Engineer: The target is a polyketide cyclase from an Acidobacteriota bacterium: MSVDIDAPTERVWGVMRDVERWHEWTASITSVTRVDHGPLAIGSRARVRQPKLLPAEFIVTELEENTGFTWVTLSPGVTATARHSVEPIPGGTRATLSVQFDGLAAPIVAWMTRNLNDRYLALEAAGLKKRSEALSGAS

The starting nanobody, numbered sequentially, is: QVQLQESGGGLVQPGGSLRLSCAASGDTFNILVRGWYRQSPGKQRELVATISRSGSTSHVYSVKGRFTISRENAKNAWYLQMNSLKPEDTGVYYCHAIAFGRPESWGQGTQVTVSS

Predicted structure:
Amino acid sequence: MSVDIDAPTERVWGVMRDVERWHEWTASITSVTRVDHGPLAIGSRARVRQPKLLPAEFIVTELEENTGFTWVTLSPGVTATARHSVEPIPGGTRATLSVQFDGLAAPIVAWMTRNLNDRYLALEAAGLKKRSEALSGAS
Amino acid sequence: QVQLQESGGGLVQPGGSLRLSCAASGDTFNILVRGWYRQSPGKQRELVATISRSGSTSHVYSVKGRFTISRENAKNAWYLQMNSLKPEDTGVYYCHAIAFGRPESWGQGTQVTVSS
């Protein structure tokens, strides 16, 4: 899922990487609680609570400043991979959000949660856009 | 399953250097993140450094510029080069791996002691 945002890439990235504040701009997140301190980095862990989903611990597996990050949750039989990226475009930033399931149980988990995941990605994309554009106007 | 074995710990004086090695065996093709953690006396285990599948690295602020994580794909190994060691670096160092669809893997730990 992609959204075009009328804000500089560094601004959108700053909103995106500040994971403990996601609950402020998307209803898909009840809370994100980091286990570690300091800037978000590869190996960072966070406990994520979302409405109608079980709490999950995510671990950052890829991160590049001003470009994006990926984090995964591991459960018996399934890995959920959530990707978050930003890229400059004329006049703003394109953000791309996705979730992928892998493993023996992945087809069942993906099917059972498909409507929630699609809705939650849309809420995240819209919230990221709104938050980033509001901050850009205040800068 | 991925199995991990550390080596290279020891006793060193302040300002000295050590190089830790982690050898991985088993299903190593699916490793997403390779890392090093440490546990100092009286503290919780903390992340020290990581290297992703793409080769991107991250180091905790307290070791940045002194420690360098690297890997050798042909040997299924990764390393922590520790320079300018300080007494606060003393602890047990664990190698760590995250692999697709599996519980995270830990080594047994190797003691690093920085003392005069």
């Amino acid at each position: 899922m992609s959204v075009d945002i009328d804000a500089p890439t560094e601004r959108v990235w700053g909103v995106m990487r500040d994971v403990e504040r996601w609950h402020e701009w998307t209803a898909s997140i009840t809370s994100v609680t980091r286990v570690d301190h300091g800037p978000l980095a590869i190996g960072s862990r966070a406990r994520v609570r979302q409405p109608k989903l079980l709490p999950a611990e995510f671990i950052v597996t890829e991160l590049e400043e001003n470009t994006g990050f990926t984090w995964v949750t591991l459960s018996p039989g399934v890995t959920a991979t959530a990707r978050h990226s930003v890229e400059p475009i004329p006049g703003g930033t394109r953000a791309t959000l996705s979730v992928q399931f892998d493993g023996l149980a992945a087809p069942i988990v993906a099917w059972m949660t498909r409507n929630l995941n699609d809705r939650y990605l849309a809420l995240e994309a819209a919230g990221l856009k709104k938050r980033s554009e509001a901050l850009s106007g205040a800068s | 399953q991925v199995q991990l074995q550390e080596s290279g710990g020891g006793l060193v004086q302040p300002g000295g250097s050590l190089r830790l090695s982690c050898a991985a065996s088993g299903d190593t093709f699916n490793i997403l993140v390779r890392g090093w953690y440490r546990q100092s006396p009286g503290k919780q285990r903390e992340l020290v450094a990581t290297i992703s599948r793409s080769g991107s690295t991250s180091h905790v602020y307290s070791v940045k510029g002194r420690f360098t994580i690297s890997r050798e794909n042909a040997k299924n190994a990764w390393y922590l080069q520790m320079n300018s060691l300080k007494p606060e670096d003393t602890g047990v160092y664990y190698c760590h791996a995250i692999a697709f669809g599996r519980p995270e893997s830990w080594g047994q730990g190797t003691q690093v002691t920085v003392s005069s």

Analyst: Every structure and mutation effect here is inferred from computational prediction rather than measured.

Engineer: What does S52R do in the binder's CDR2?

Analyst: Predicted affinity decreases. Neither the starting design nor this variant has a reliable binding pose, so contacts cannot say why. The start remains the baseline.

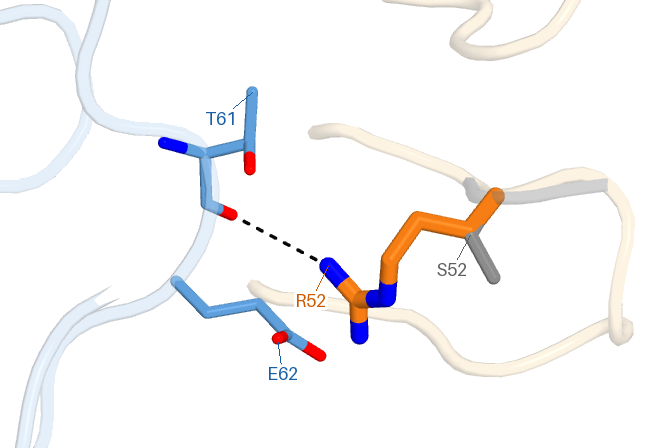
S52R near target T61 and E62, with the old binder laid onto the new pose, the old side chain gray, the new one orange and target residues blue. The close-ups each come from a single predicted structure, whose polar contacts are dashed; the discussion ignores those that don't recur across predictions.

Engineer: And V33T in CDR1?

Analyst: It is expected to reduce affinity and is dropped. Threonine swaps a methyl group for a hydroxyl, but the pose is too uncertain to interpret that change.

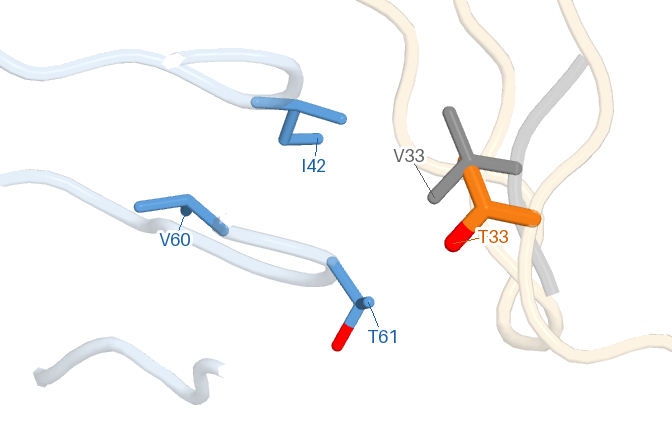
V33T with target I42, V60 and T61.

Engineer: How about T50Q+F100W, in CDR2 and CDR3?

Analyst: The pair lowers predicted affinity. Both side chains grow, but with the binder's placement unresolved, neither can be singled out.

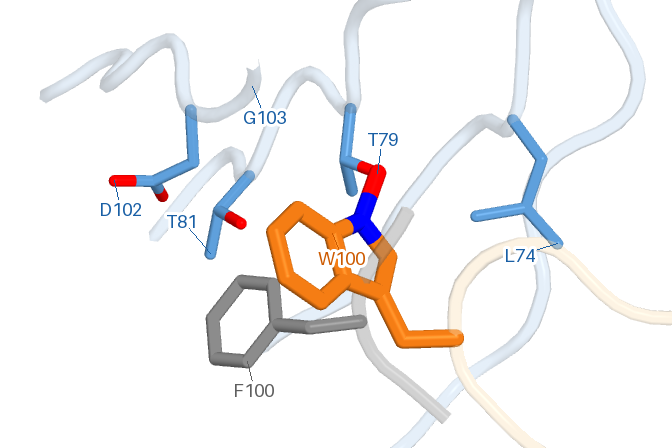
F100W with target L74, T79 and D102.

Engineer: What about I98W+R102H, both in CDR3?

Analyst: Predicted affinity falls. This adds a bulky ring and removes most of a positive charge, with no dependable pose to explain the result.

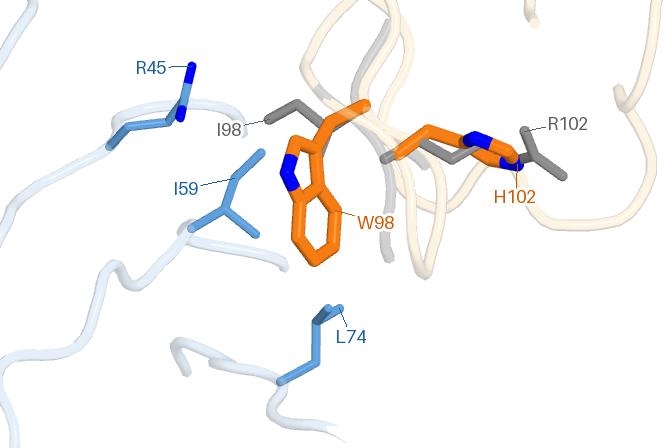
I98W+R102H near target R45, I59 and L74, with the old binder laid onto the new pose.

Engineer: And two aromatics in CDR2, T50F+R53Y?

Analyst: They are expected to reduce affinity. The binder's position remains uncertain, so the cause is unclear.

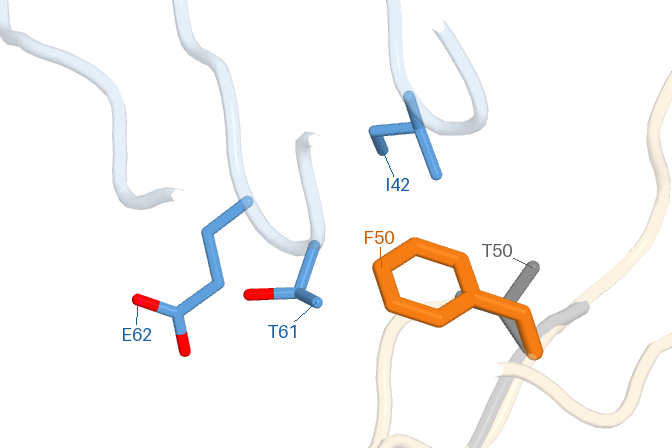
T50F near target I42, T61 and E62, with the old binder laid onto the new pose.

Engineer: What comes of L32N+S52G, in CDR1 and CDR2?

Analyst: Predicted affinity decreases. One site turns polar and the other loses its side chain, but there are no trustworthy contacts to compare. The baseline is still the starting design.

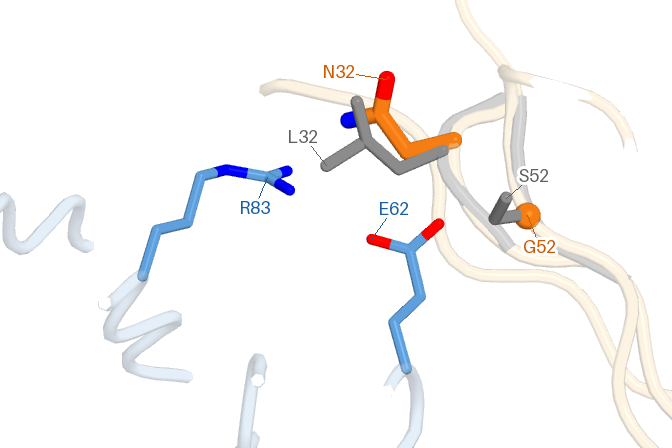
L32N+S52G near target E62 and R83, with the old binder laid onto the new pose.

Engineer: What does I98L do in CDR3?

Analyst: It is expected to enhance affinity, and becomes the baseline. A credible pose now appears, with binder L98 resting against target I59 and L74. Leucine is as hydrophobic as isoleucine but branches farther from the backbone, which may fit this nonpolar patch better.

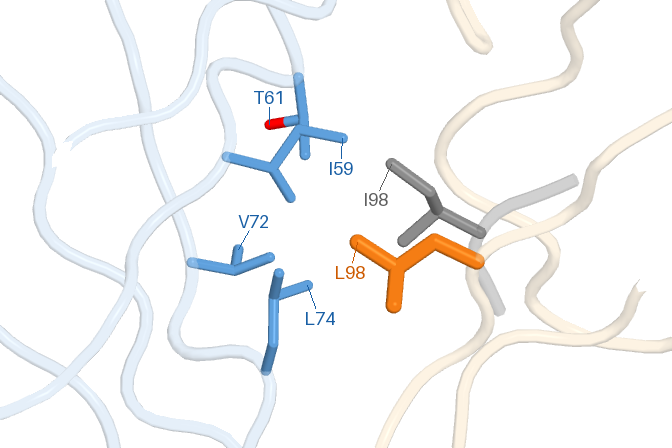
I98L with target I59, T61, V72 and L74.

Engineer: On that baseline, what about T50M in CDR2?

Analyst: Predicted affinity increases greatly, so it is carried forward. Binder T50 touched target I42 and hydrogen-bonded to its backbone. Methionine gives up that bond but lies against target I42, G43 and I59, a surface suited to a flexible, nonpolar side chain.

Elsewhere, the backbone of binder R53 gains a hydrogen bond to target E62, and binder S58 gains one to the I42 backbone, while binder H96 loses its bond to target R45. The benefit may therefore come from CDR2 settling differently, rather than from methionine's own contacts.

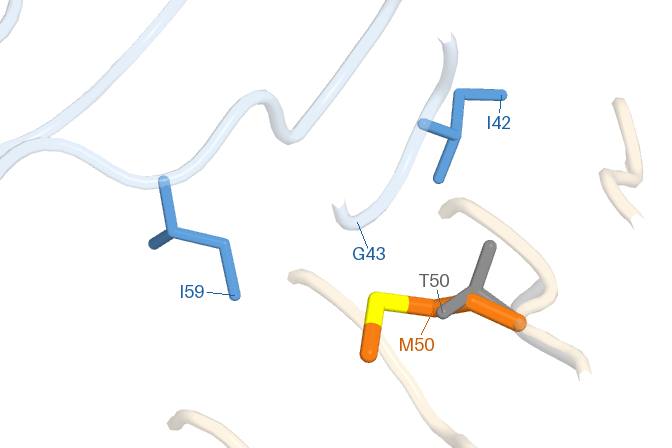
T50M with target I42, G43 and I59.

Engineer: And S56R, also in CDR2?

Analyst: Predicted affinity is essentially unchanged, so the baseline keeps serine. Binder S56 only grazes target I42 and L63, whereas arginine reaches target E64 and forms a salt bridge. The charges match, but the cost of shedding water and fixing a long side chain may offset that attraction.

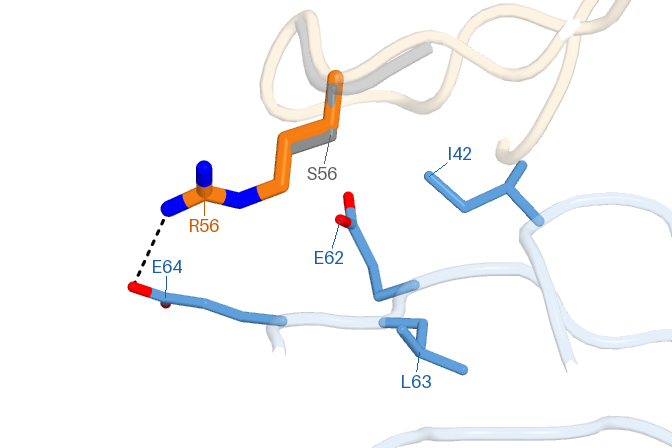
S56R with target I42, E62, L63 and E64.

Engineer: What happens with S58N+F100Y?

Analyst: Together they are expected to enhance affinity, and both join the baseline. In CDR2, N58 keeps serine's contact with target I42 and the hydrogen bond to its backbone, and also reaches target A41. In CDR3, F100 lay against target T79 and D102, while tyrosine retains only T79. Wider coverage by asparagine is a plausible explanation, but neither mutation is isolated.

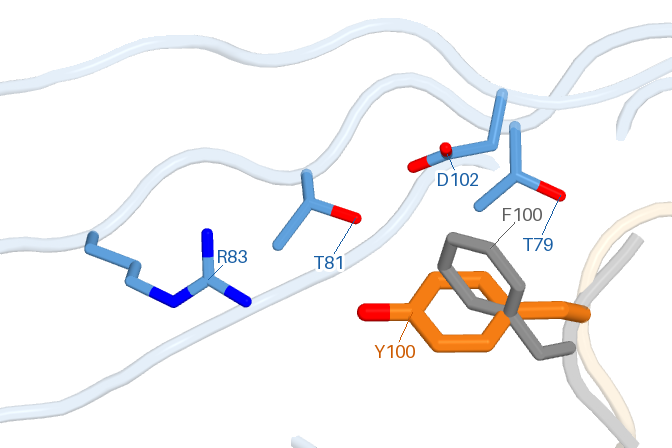
F100Y with target T79, T81, R83 and D102.

Engineer: What about S56R+Y100S?

Analyst: Predicted affinity increases, making this variant the baseline. Binder S56 was just brushing target I42 and E62, and arginine again contacts target E64 through a salt bridge. Binder S100 gives up tyrosine's packing against target T79 and only skims T79 and D102.

An aromatic ring thus seems dispensable at position 100. Since S56R alone made little difference on an earlier baseline, the gain could reflect the smaller serine, the combination or the changed background.

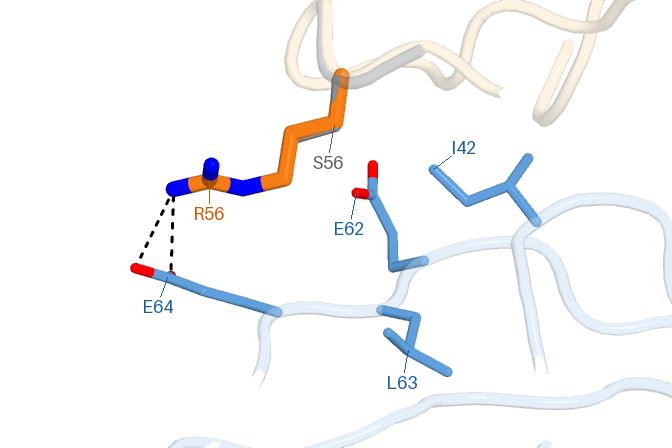
S56R with target I42, E62, L63 and E64.

Engineer: How does N58L fare?

Analyst: It is expected to reduce affinity, so asparagine stays. Leucine still touches target A41 and I42, but its side chain cannot hydrogen-bond to the I42 backbone as serine and asparagine did. Binder M50 also loses contact with target I59. This suggests that position 58 needs a polar group to secure the target loop.

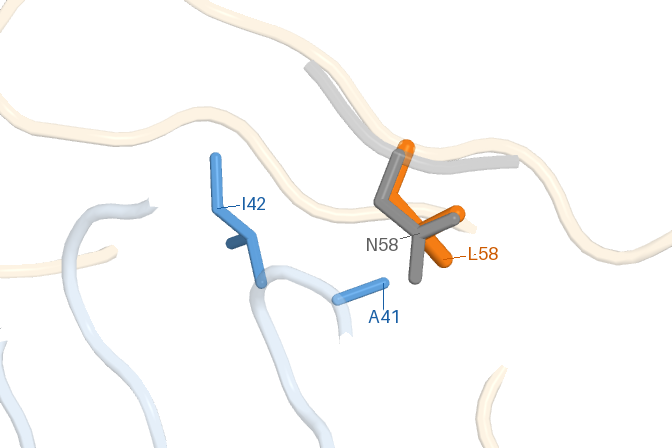
N58L with target A41 and I42.

Engineer: And L32R+V33I in CDR1?

Analyst: Predicted affinity decreases, and neither is kept. Binder L32 sits against target T61 and V72. Arginine keeps T61 and hydrogen-bonds to target T81, but loses V72 and brings its positive charge close to target R83. At binder position 33, isoleucine adds target I59 to valine's contact with T61. Charge repulsion and lost hydrophobic packing are plausible causes, though the two mutations cannot be separated.

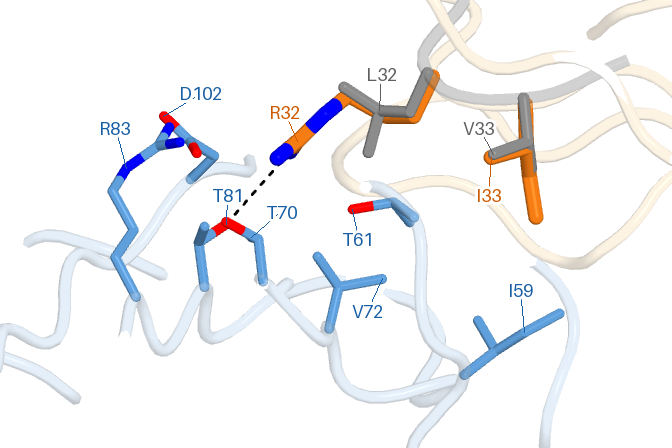
L32R+V33I with target I59, T61, V72, T81 and R83.

Engineer: What does M50A do?

Analyst: Predicted affinity stays about the same, and the baseline retains methionine. Alanine touches only target I42, losing G43 and I59, while binder H96 regains its hydrogen bond to target R45. That bond may compensate. Methionine's length appears unnecessary here, so the earlier gain may have owed more to replacing the polar, branched threonine.

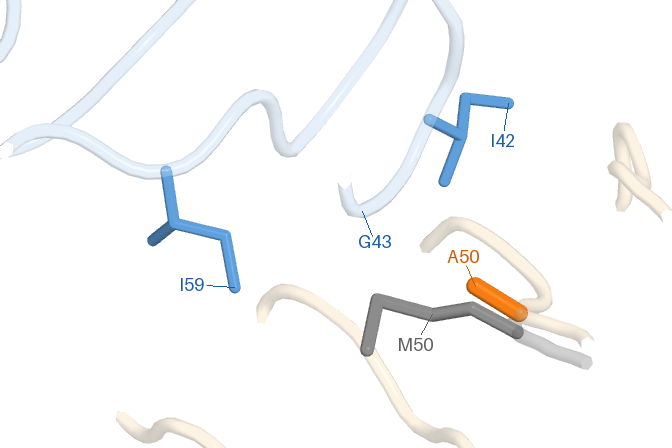
M50A with target I42, G43 and I59.

Engineer: And E104A in CDR3?

Analyst: Predicted affinity drops sharply, so glutamate stays. Binder E104 forms a salt bridge with target R45 and rests against target L74, whereas alanine hardly reaches R45. Binder Y37 also loses its hydrogen bond to R45, and a new contact between binder L98 and target I59 does not make up the difference. Glutamate probably both balances R45's charge and holds it in place for Y37.

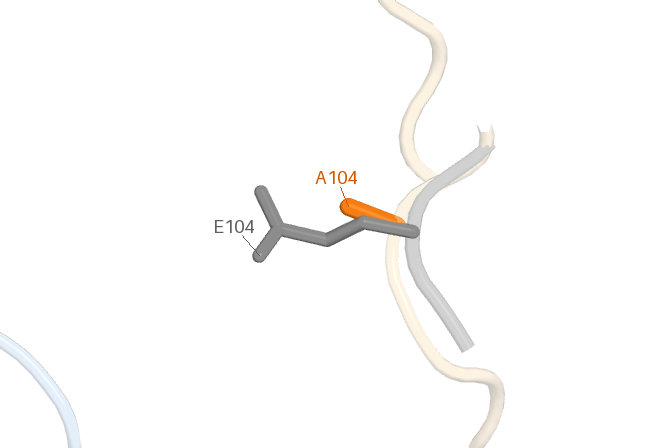
E104A, with the old binder laid onto the new pose and no target residue close enough to be drawn.

Engineer: Which design comes out best overall?

Analyst: The one carrying T50M+S56R+S58N+I98L+F100S. It has a confidently modelled interface and far higher predicted affinity than the start.

Its sequence is: QVQLQESGGGLVQPGGSLRLSCAASGDTFNILVRGWYRQSPGKQRELVAMISRSGRTNHVYSVKGRFTISRENAKNAWYLQMNSLKPEDTGVYYCHALASGRPESWGQGTQVTVSS

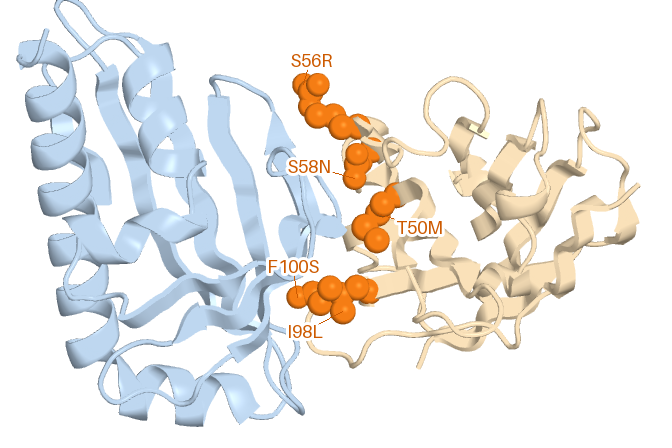
The whole final complex, with the target pale blue, the binder pale orange and side chains that differ from the start as orange spheres.

Engineer: What does this target want from a binder?

Analyst: The predictions favor an acidic side chain at binder position 104 facing target R45, supported by a hydrogen bond from framework Y37. They also favor nonpolar packing nearby: binder L98 on target L74, L32 on T61 and V72, and V33 on T61.

Around the target's A41–G43 stretch, they favor a hydrogen-bonding side chain such as asparagine at binder position 58, and a nonpolar one at 50, where methionine and alanine do similarly well. Binder S52, S54 and the R53 backbone supply hydrogen bonds to target E62. Binder R56 pairs with target E64, though its separate benefit is unproven, and a small serine suffices at 100, beside the backbone hydrogen bond from binder G101 to target T79.

The predictions argue against removing the acidic partner of target R45, making binder position 58 purely hydrophobic and, more tentatively, placing a positive charge near target R83.